# Designing a minibinder for a type I DNA methylase

The target is the DNA methylase of a bacterial type I restriction-modification system.

Target sequence: MKKVKLGELVSIQTGKLDANAAVVGGKYPFFTTAKEISWINDYVYDDEVVLVAGNGDLNVKYYKGKFNAYQRTYILSNNSNVRMKYLYYFLDKYIKVLRHQSIGGVIKYIKLNNLSNAQVPMMSIPEQEKIIKNLEKIDYLISKKSQQYTELSKLVKSRYSEEVVA

Starting binder: DDEDNIFAFFLVSPLSKVKKQLNNSGEVVVEIIEVALEDDDFDIDVELLFKLLKEFKFVFSESELKRLRKLVDKYKERKKK

Modelled complex:
Amino acid sequence: MKKVKLGELVSIQTGKLDANAAVVGGKYPFFTTAKEISWINDYVYDDEVVLVAGNGDLNVKYYKGKFNAYQRTYILSNNSNVRMKYLYYFLDKYIKVLRHQSIGGVIKYIKLNNLSNAQVPMMSIPEQEKIIKNLEKIDYLISKKSQQYTELSKLVKSRYSEEVVA
Amino acid sequence: DDEDNIFAFFLVSPLSKVKKQLNNSGEVVVEIIEVALEDDDFDIDVELLFKLLKEFKFVFSESELKRLRKLVDKYKERKKK
């Protein structure tokens, strides 16, 4: 299977804002390096992107729409014939590989070269779409099961609390 | 070999989520494998798939193992044409 450098597939820039620019009840996503999404009232970007935390949690997110981002968050935009959702799934796995290859410690941050030099397995657009569709089904299944576990946990706690009071 | 194992590469993240978030649920793993094997467009290395499941140390009930075997047998029959 042919591999292509990520830097040849996407344009990479960073956000411009400090992390404390977030606004409670904000209108648009504000992507920091945290796992949880913050919010903000003004956007600068309106695109289909993959967001890679440059430090901190080292998470990867997919987003299409209006947003803003923290200065240490990488914003990847399509610059070729590739599906951005395919790159999201690739990078989600790739970041975990980078963490495991950091012998003796956790990777503290991701340099631009670490990202741009990533070797992406390339296939036809229809094949990329099939991988995306399959992984989206799996993600939905996991999400649904996680929700069921959470709801069952709440029900057990509520029933136990009621019995103790009564 | 890495190039022939592309789908197994993408399954590492979902299986990790089951391990961390769904209490190693064998039921959910079986459902994930069912979805993965439904797609005839990928040549899935079943041997590598089971190697991954063993590396994650998932424990399956007897009924879950029987279901996994049926899914694999059905997949192999479809791929024989």

Every structure and binding outcome here is computed rather than measured.

## The first helix and the loops

The first variant puts isoleucine in place of the binder's Glu3, methionine in place of Pro14 and leucine in place of Phe42. The original residues touch the target's Met1, Ile138 and Lys130/Ile131, respectively. Predicted binding is essentially unaffected, so the start remains the incumbent. The binder shifts and Met14 reaches target Tyr89, Ile138, Asp139 and Ile142, but Ser13 loses its hydrogen bond to target Asp92. Gains and losses may cancel.

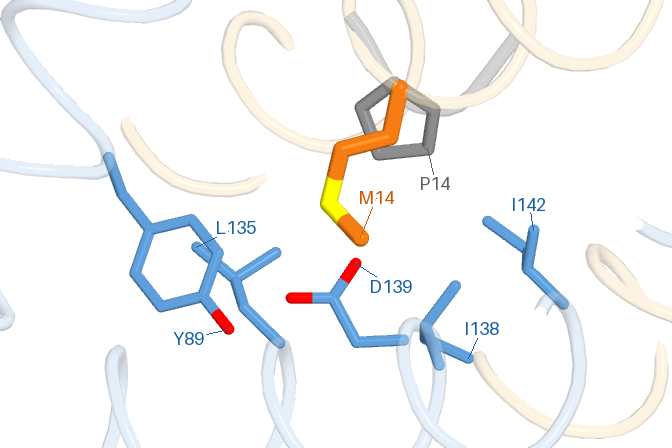
Methionine in place of Pro14 near target Tyr89, Ile138 and Asp139, with the old side chain gray, the new one orange and target residues blue. Here and below, any dashes link polar atoms that lie close in one sampled model; the text goes by what most predictions agree on, which may be fewer bonds.

Next comes methionine in place of Pro14 alone, again replacing the contact with target Ile138. Against the incumbent, modelled binding is inferior. The binder cannot be placed reliably, suggesting that Met14 was tolerated only with its companion mutations.

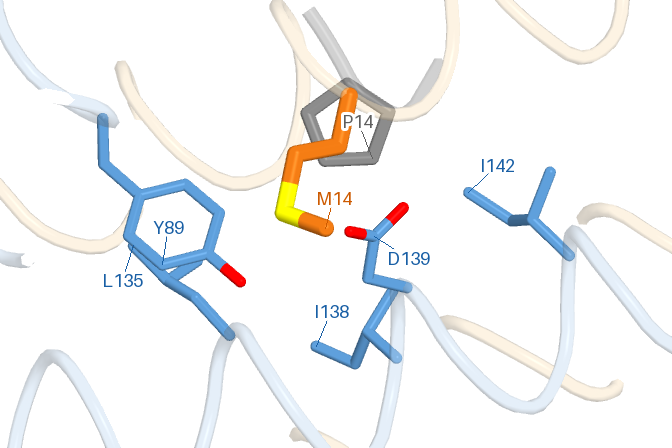
Methionine in place of Pro14, with target Tyr89, Ile138 and Asp139.

Valine in place of Leu22 alters a loop residue that lies against target Lys145, Ser146 and Tyr149. Predicted binding is greatly diminished, and the binder's position becomes uncertain. The shorter valine probably cannot span this patch.

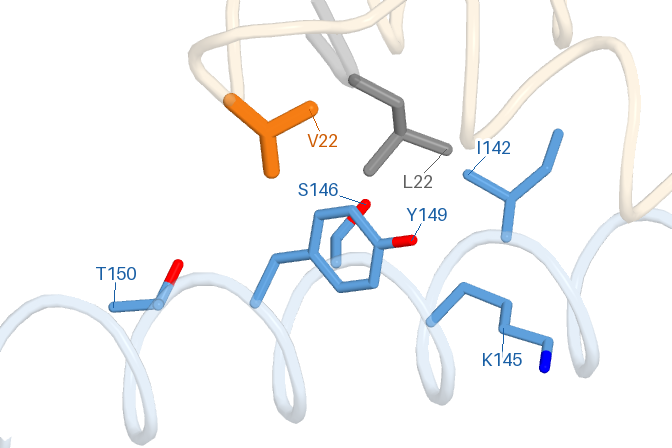
Valine in place of Leu22, with target Lys145, Ser146 and Tyr149.

Now tryptophan goes in place of Ile6, glycine in place of Ser13 and glutamate in place of Asp41. Ile6 touches target Met1 and Pro121, Ser13 hydrogen-bonds to Asp92 and Lys96, and Asp41 pairs with Lys130. Computed affinity stays about level. Trp6 meets target Met1, Met123 and Ile131, perhaps offsetting the polar bonds lost at the other two positions.

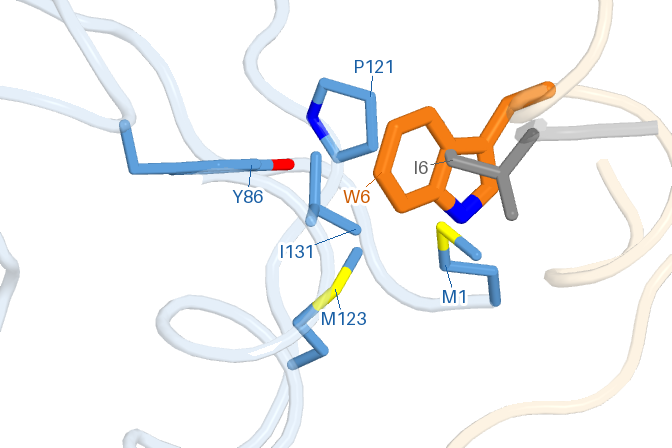
Tryptophan in place of Ile6, with target Met1, Met123 and Ile131.

Leucine in place of Glu3 changes a neighbor of target Met1. The predicted interaction suffers badly, and no dependable complex emerges. Contacts do not explain this, since the similar isoleucine was tolerated in the first variant.

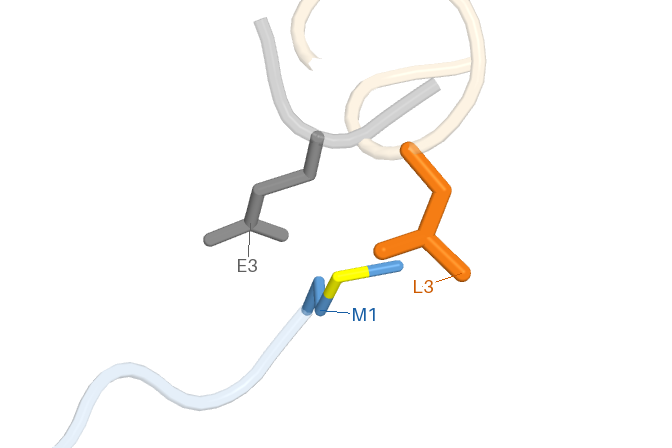
Leucine in place of Glu3, laid onto the earlier pose beside target Met1.

The next variant has methionine in place of Ser25, glutamine in place of Glu38 and leucine in place of Asp39. The originals only graze the target, at Tyr149, Lys137 and Lys130/Asn134, respectively. Modelled binding proves far inferior, with no clear placement. Removing two acids near target lysines may hurt, but no single mutation can be blamed.

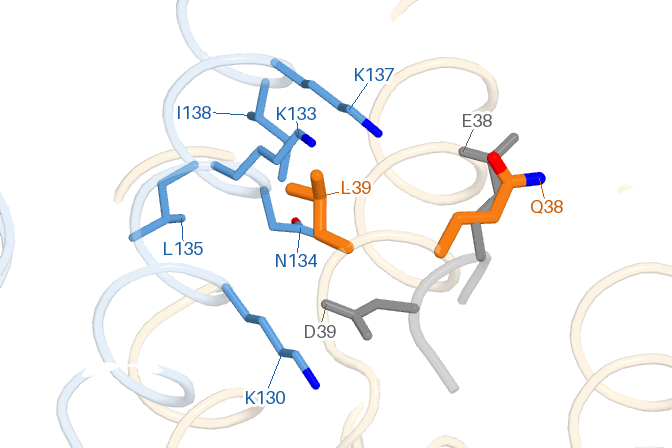
Leucine in place of Asp39 and glutamine in place of Glu38, laid onto the earlier pose near target Lys130, Asn134 and Lys137.

## The middle of the first helix

Isoleucine in place of Phe10 changes a residue nestled among target Tyr86, Tyr89, Phe90, Ile131 and Leu135. Predicted binding is sharply diminished, and the docking is unreliable. Isoleucine branches close to the backbone, which may suit both the helix and this hydrophobic pocket poorly.

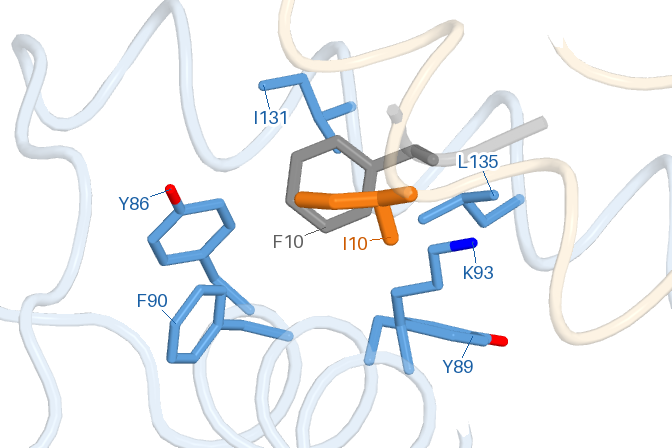
Isoleucine in place of Phe10, with target Tyr86, Tyr89, Phe90, Ile131 and Leu135.

Glycine in place of Phe10 takes the side chain out of that same pocket. Expected affinity weakens greatly, again without a credible complex. Glycine presumably leaves a cavity and loosens the helix.

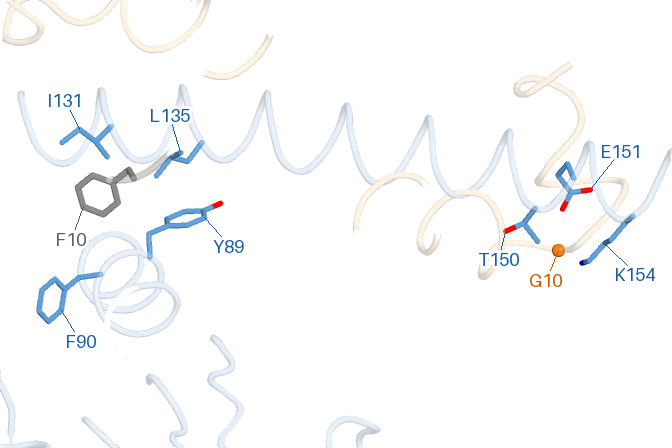
Glycine in place of Phe10, laid onto the earlier pose with target Tyr89, Phe90, Ile131 and Leu135.

Glutamine in place of Pro14 revisits the position beside target Ile138. The predicted interaction benefits greatly, and this variant becomes the incumbent. The binder shifts, with Gln14 resting against target Tyr89 and hydrogen-bonding to Asp139, while binder Asp2 bonds to the backbone of target Met1. Removing proline may ease the helix, but methionine does that too, so glutamine's polar tip is the likelier advantage.

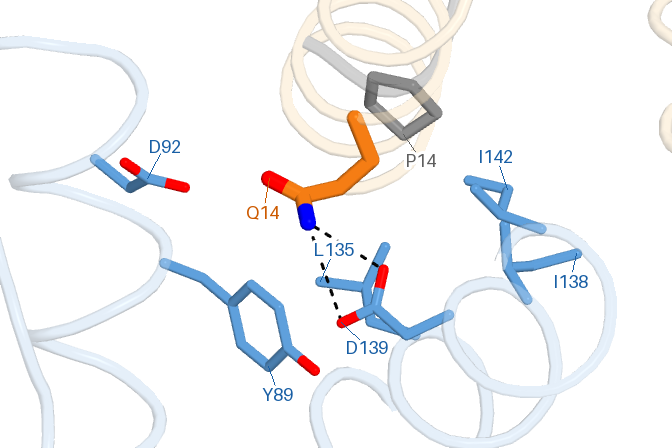
Glutamine in place of Pro14, with target Tyr89, Ile138 and Asp139.

With Gln14 kept, leucine goes in place of Phe10, arginine in place of Leu15 and phenylalanine in place of Asp41. Phe10 fills its pocket, Leu15 brushes target Ile142, and Asp41 now pairs with target Lys137. Against the incumbent, modelled binding is far inferior, and the arrangement is unresolved. The two changes in charge could be unwelcome near target lysines, though the mutations' effects cannot be separated.

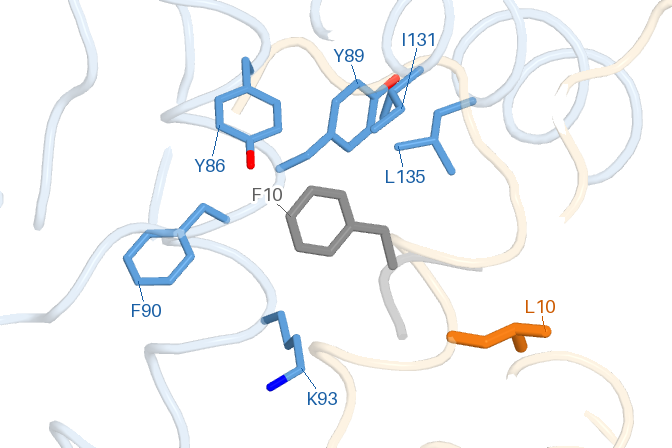
Leucine in place of Phe10, laid onto the earlier pose with target Tyr86, Tyr89, Phe90 and Leu135.

## Polar edges and the second helix

This variant has glutamate in place of Phe9, asparagine in place of Ser13 and leucine in place of Phe42. Phe9 and Ser13 both touch target Lys93, while Phe42 meets Asn134, Lys137 and Ile138. Predicted binding is enhanced, and all three mutations carry forward. Glu9 forms a salt bridge with target Lys93, Asn13 hydrogen-bonds to Asp92, and Leu42 settles against Lys130, Ile131 and Asn134. Better polar matching plausibly helps, though the credit is shared.

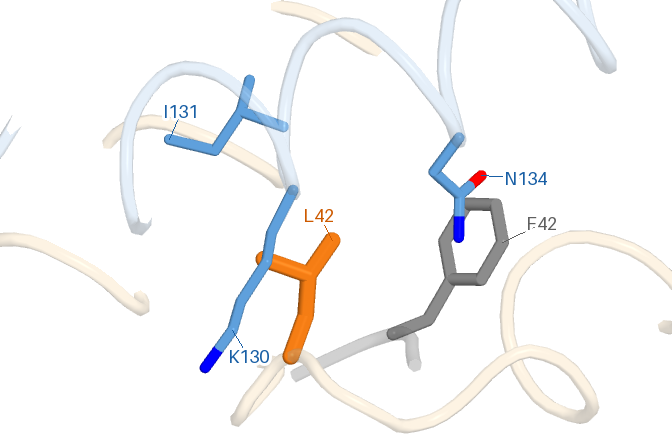
Leucine in place of Phe42, with the old binder laid onto the new pose near target Lys130, Ile131 and Asn134.

Leucine in place of Phe10 returns, now with alanine in place of Val18 and glutamate in place of Val35. Phe10 occupies the pocket, Val18 touches target Ile142, and Val35 meets Lys137, Ile138 and Leu141. Computed affinity improves, making this the incumbent. Leu10 retains target Tyr89, Lys93 and Leu135, Ala18 retains Ile142, and Glu35 gains a salt bridge to Lys145. That bridge may contribute, though no mutation is isolated. In this setting, position 10 does not need an aromatic ring.

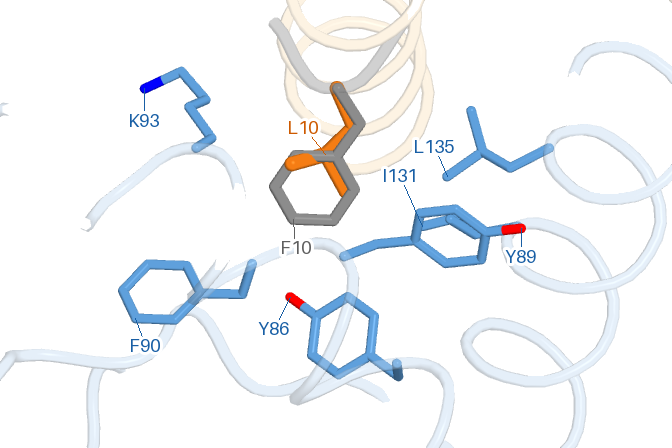
Leucine in place of Phe10, with target Tyr89, Lys93 and Leu135.

## Around the rim

Next are valine in place of Ile6, glutamate in place of Asp41 and isoleucine in place of Asp45. Ile6 touches target Met1 and Pro121, Asp41 skims Asn134 and Lys137, and Asp45 has no lasting contact. The predicted interaction suffers heavily. Val6 adds target Met123 and Glu41 pairs with Lys137, but binder Glu35 loses its bridge to Lys145. That loss may matter, though the contacts hardly account for so large a drop.

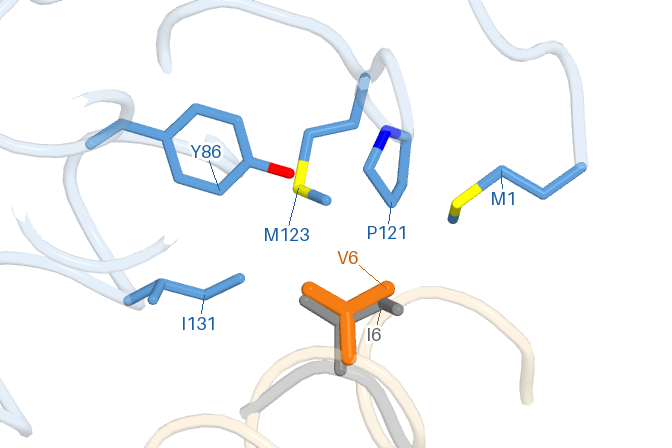
Valine in place of Ile6, with target Met1, Pro121 and Met123.

Aspartate in place of Asn24 changes a loop residue with no persistent target contact. Modelled binding is inferior to the incumbent's. Asp24 also stays clear of the target, while binder Phe7 loses touch with target Ile131. Any effect is presumably indirect.

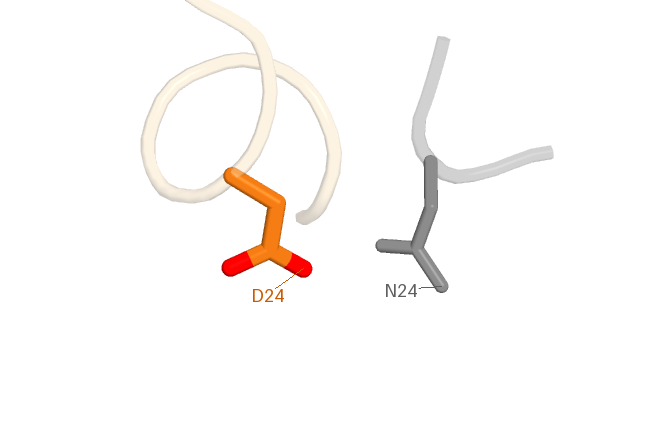
Aspartate in place of Asn24, with the old binder laid onto the new pose and no target residue close enough to draw.

Aspartate in place of Gln21 alters a residue that hydrogen-bonds to target Ser146. Predicted binding is diminished. Asp21 only brushes target Lys35 and is probably too short to keep the bond.

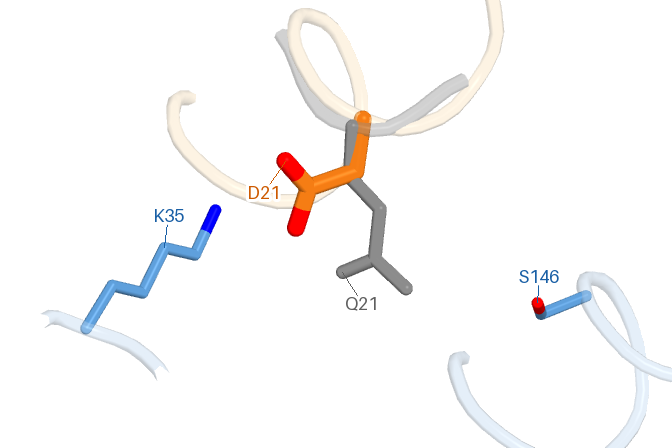
Aspartate in place of Gln21, with target Lys35 and Ser146.

Tyrosine in place of Asp39 replaces a salt-bridge partner of target Lys137. Expected affinity is about unchanged, so the incumbent stays. Tyr39 leans on target Leu141 while binder Asp41 takes over the bridge, which may explain the even result.

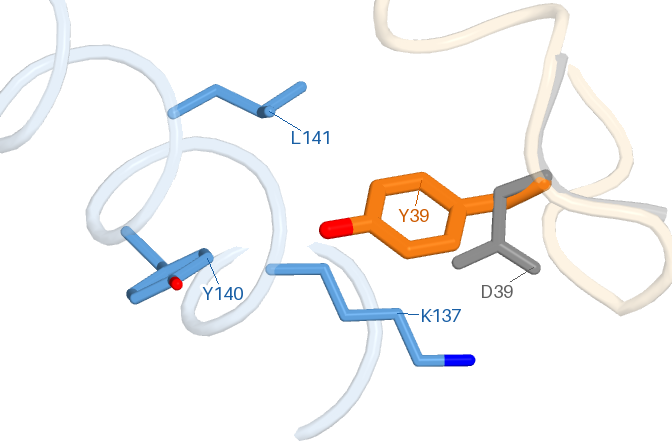
Tyrosine in place of Asp39, with target Lys137, Tyr140 and Leu141.

## What this target wants

The best design carries Glu9, Leu10, Asn13, Gln14, Ala18, Glu35 and Leu42. It is predicted to bind far better than the start, through a confidently modelled interface.

Final binder: DDEDNIFAELLVNQLSKAKKQLNNSGEVVVEIIEEALEDDDLDIDVELLFKLLKEFKFVFSESELKRLRKLVDKYKERKKK

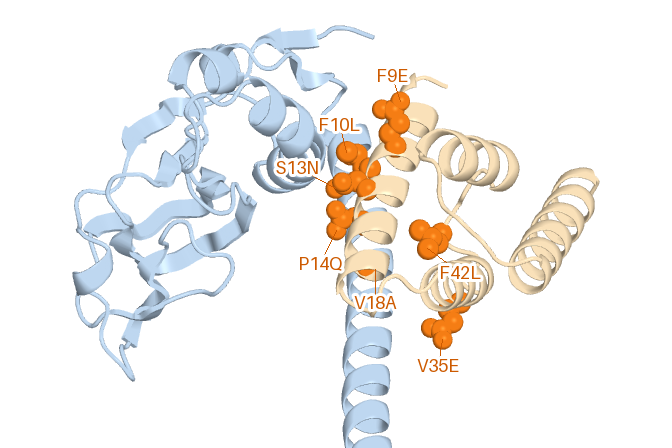
The final complex, with the target pale blue, the binder pale orange and side chains that differ from the start as orange spheres.

The predictions favor a hydrophobic strip along the binder's first helix: Ile6 against target Met1 and Pro121, Phe7 against Ile131 and Leu135, and leucine or, in earlier designs, phenylalanine at position 10 against Tyr89 and Leu135. In the following loop, they favor Leu22 beside target Tyr149.

Around these, they favor matched polar side chains. The clearest case is Gln14 bonding to target Asp139, followed by Gln21 bonding to Ser146. Asn13 beside target Asp92, Glu9 beside Lys93 and Glu35 beside Lys145 also fit, though each arrived with other mutations. Target Lys137 appears to accept an acid from binder position 39 or 41.

The predictions argue against isoleucine or glycine at binder position 10, valine at 22, aspartate at 21 or 24, and leucine at 3 or methionine at 14 as lone mutations. Each preference comes from a particular background, and the same mutation can fare differently in different company.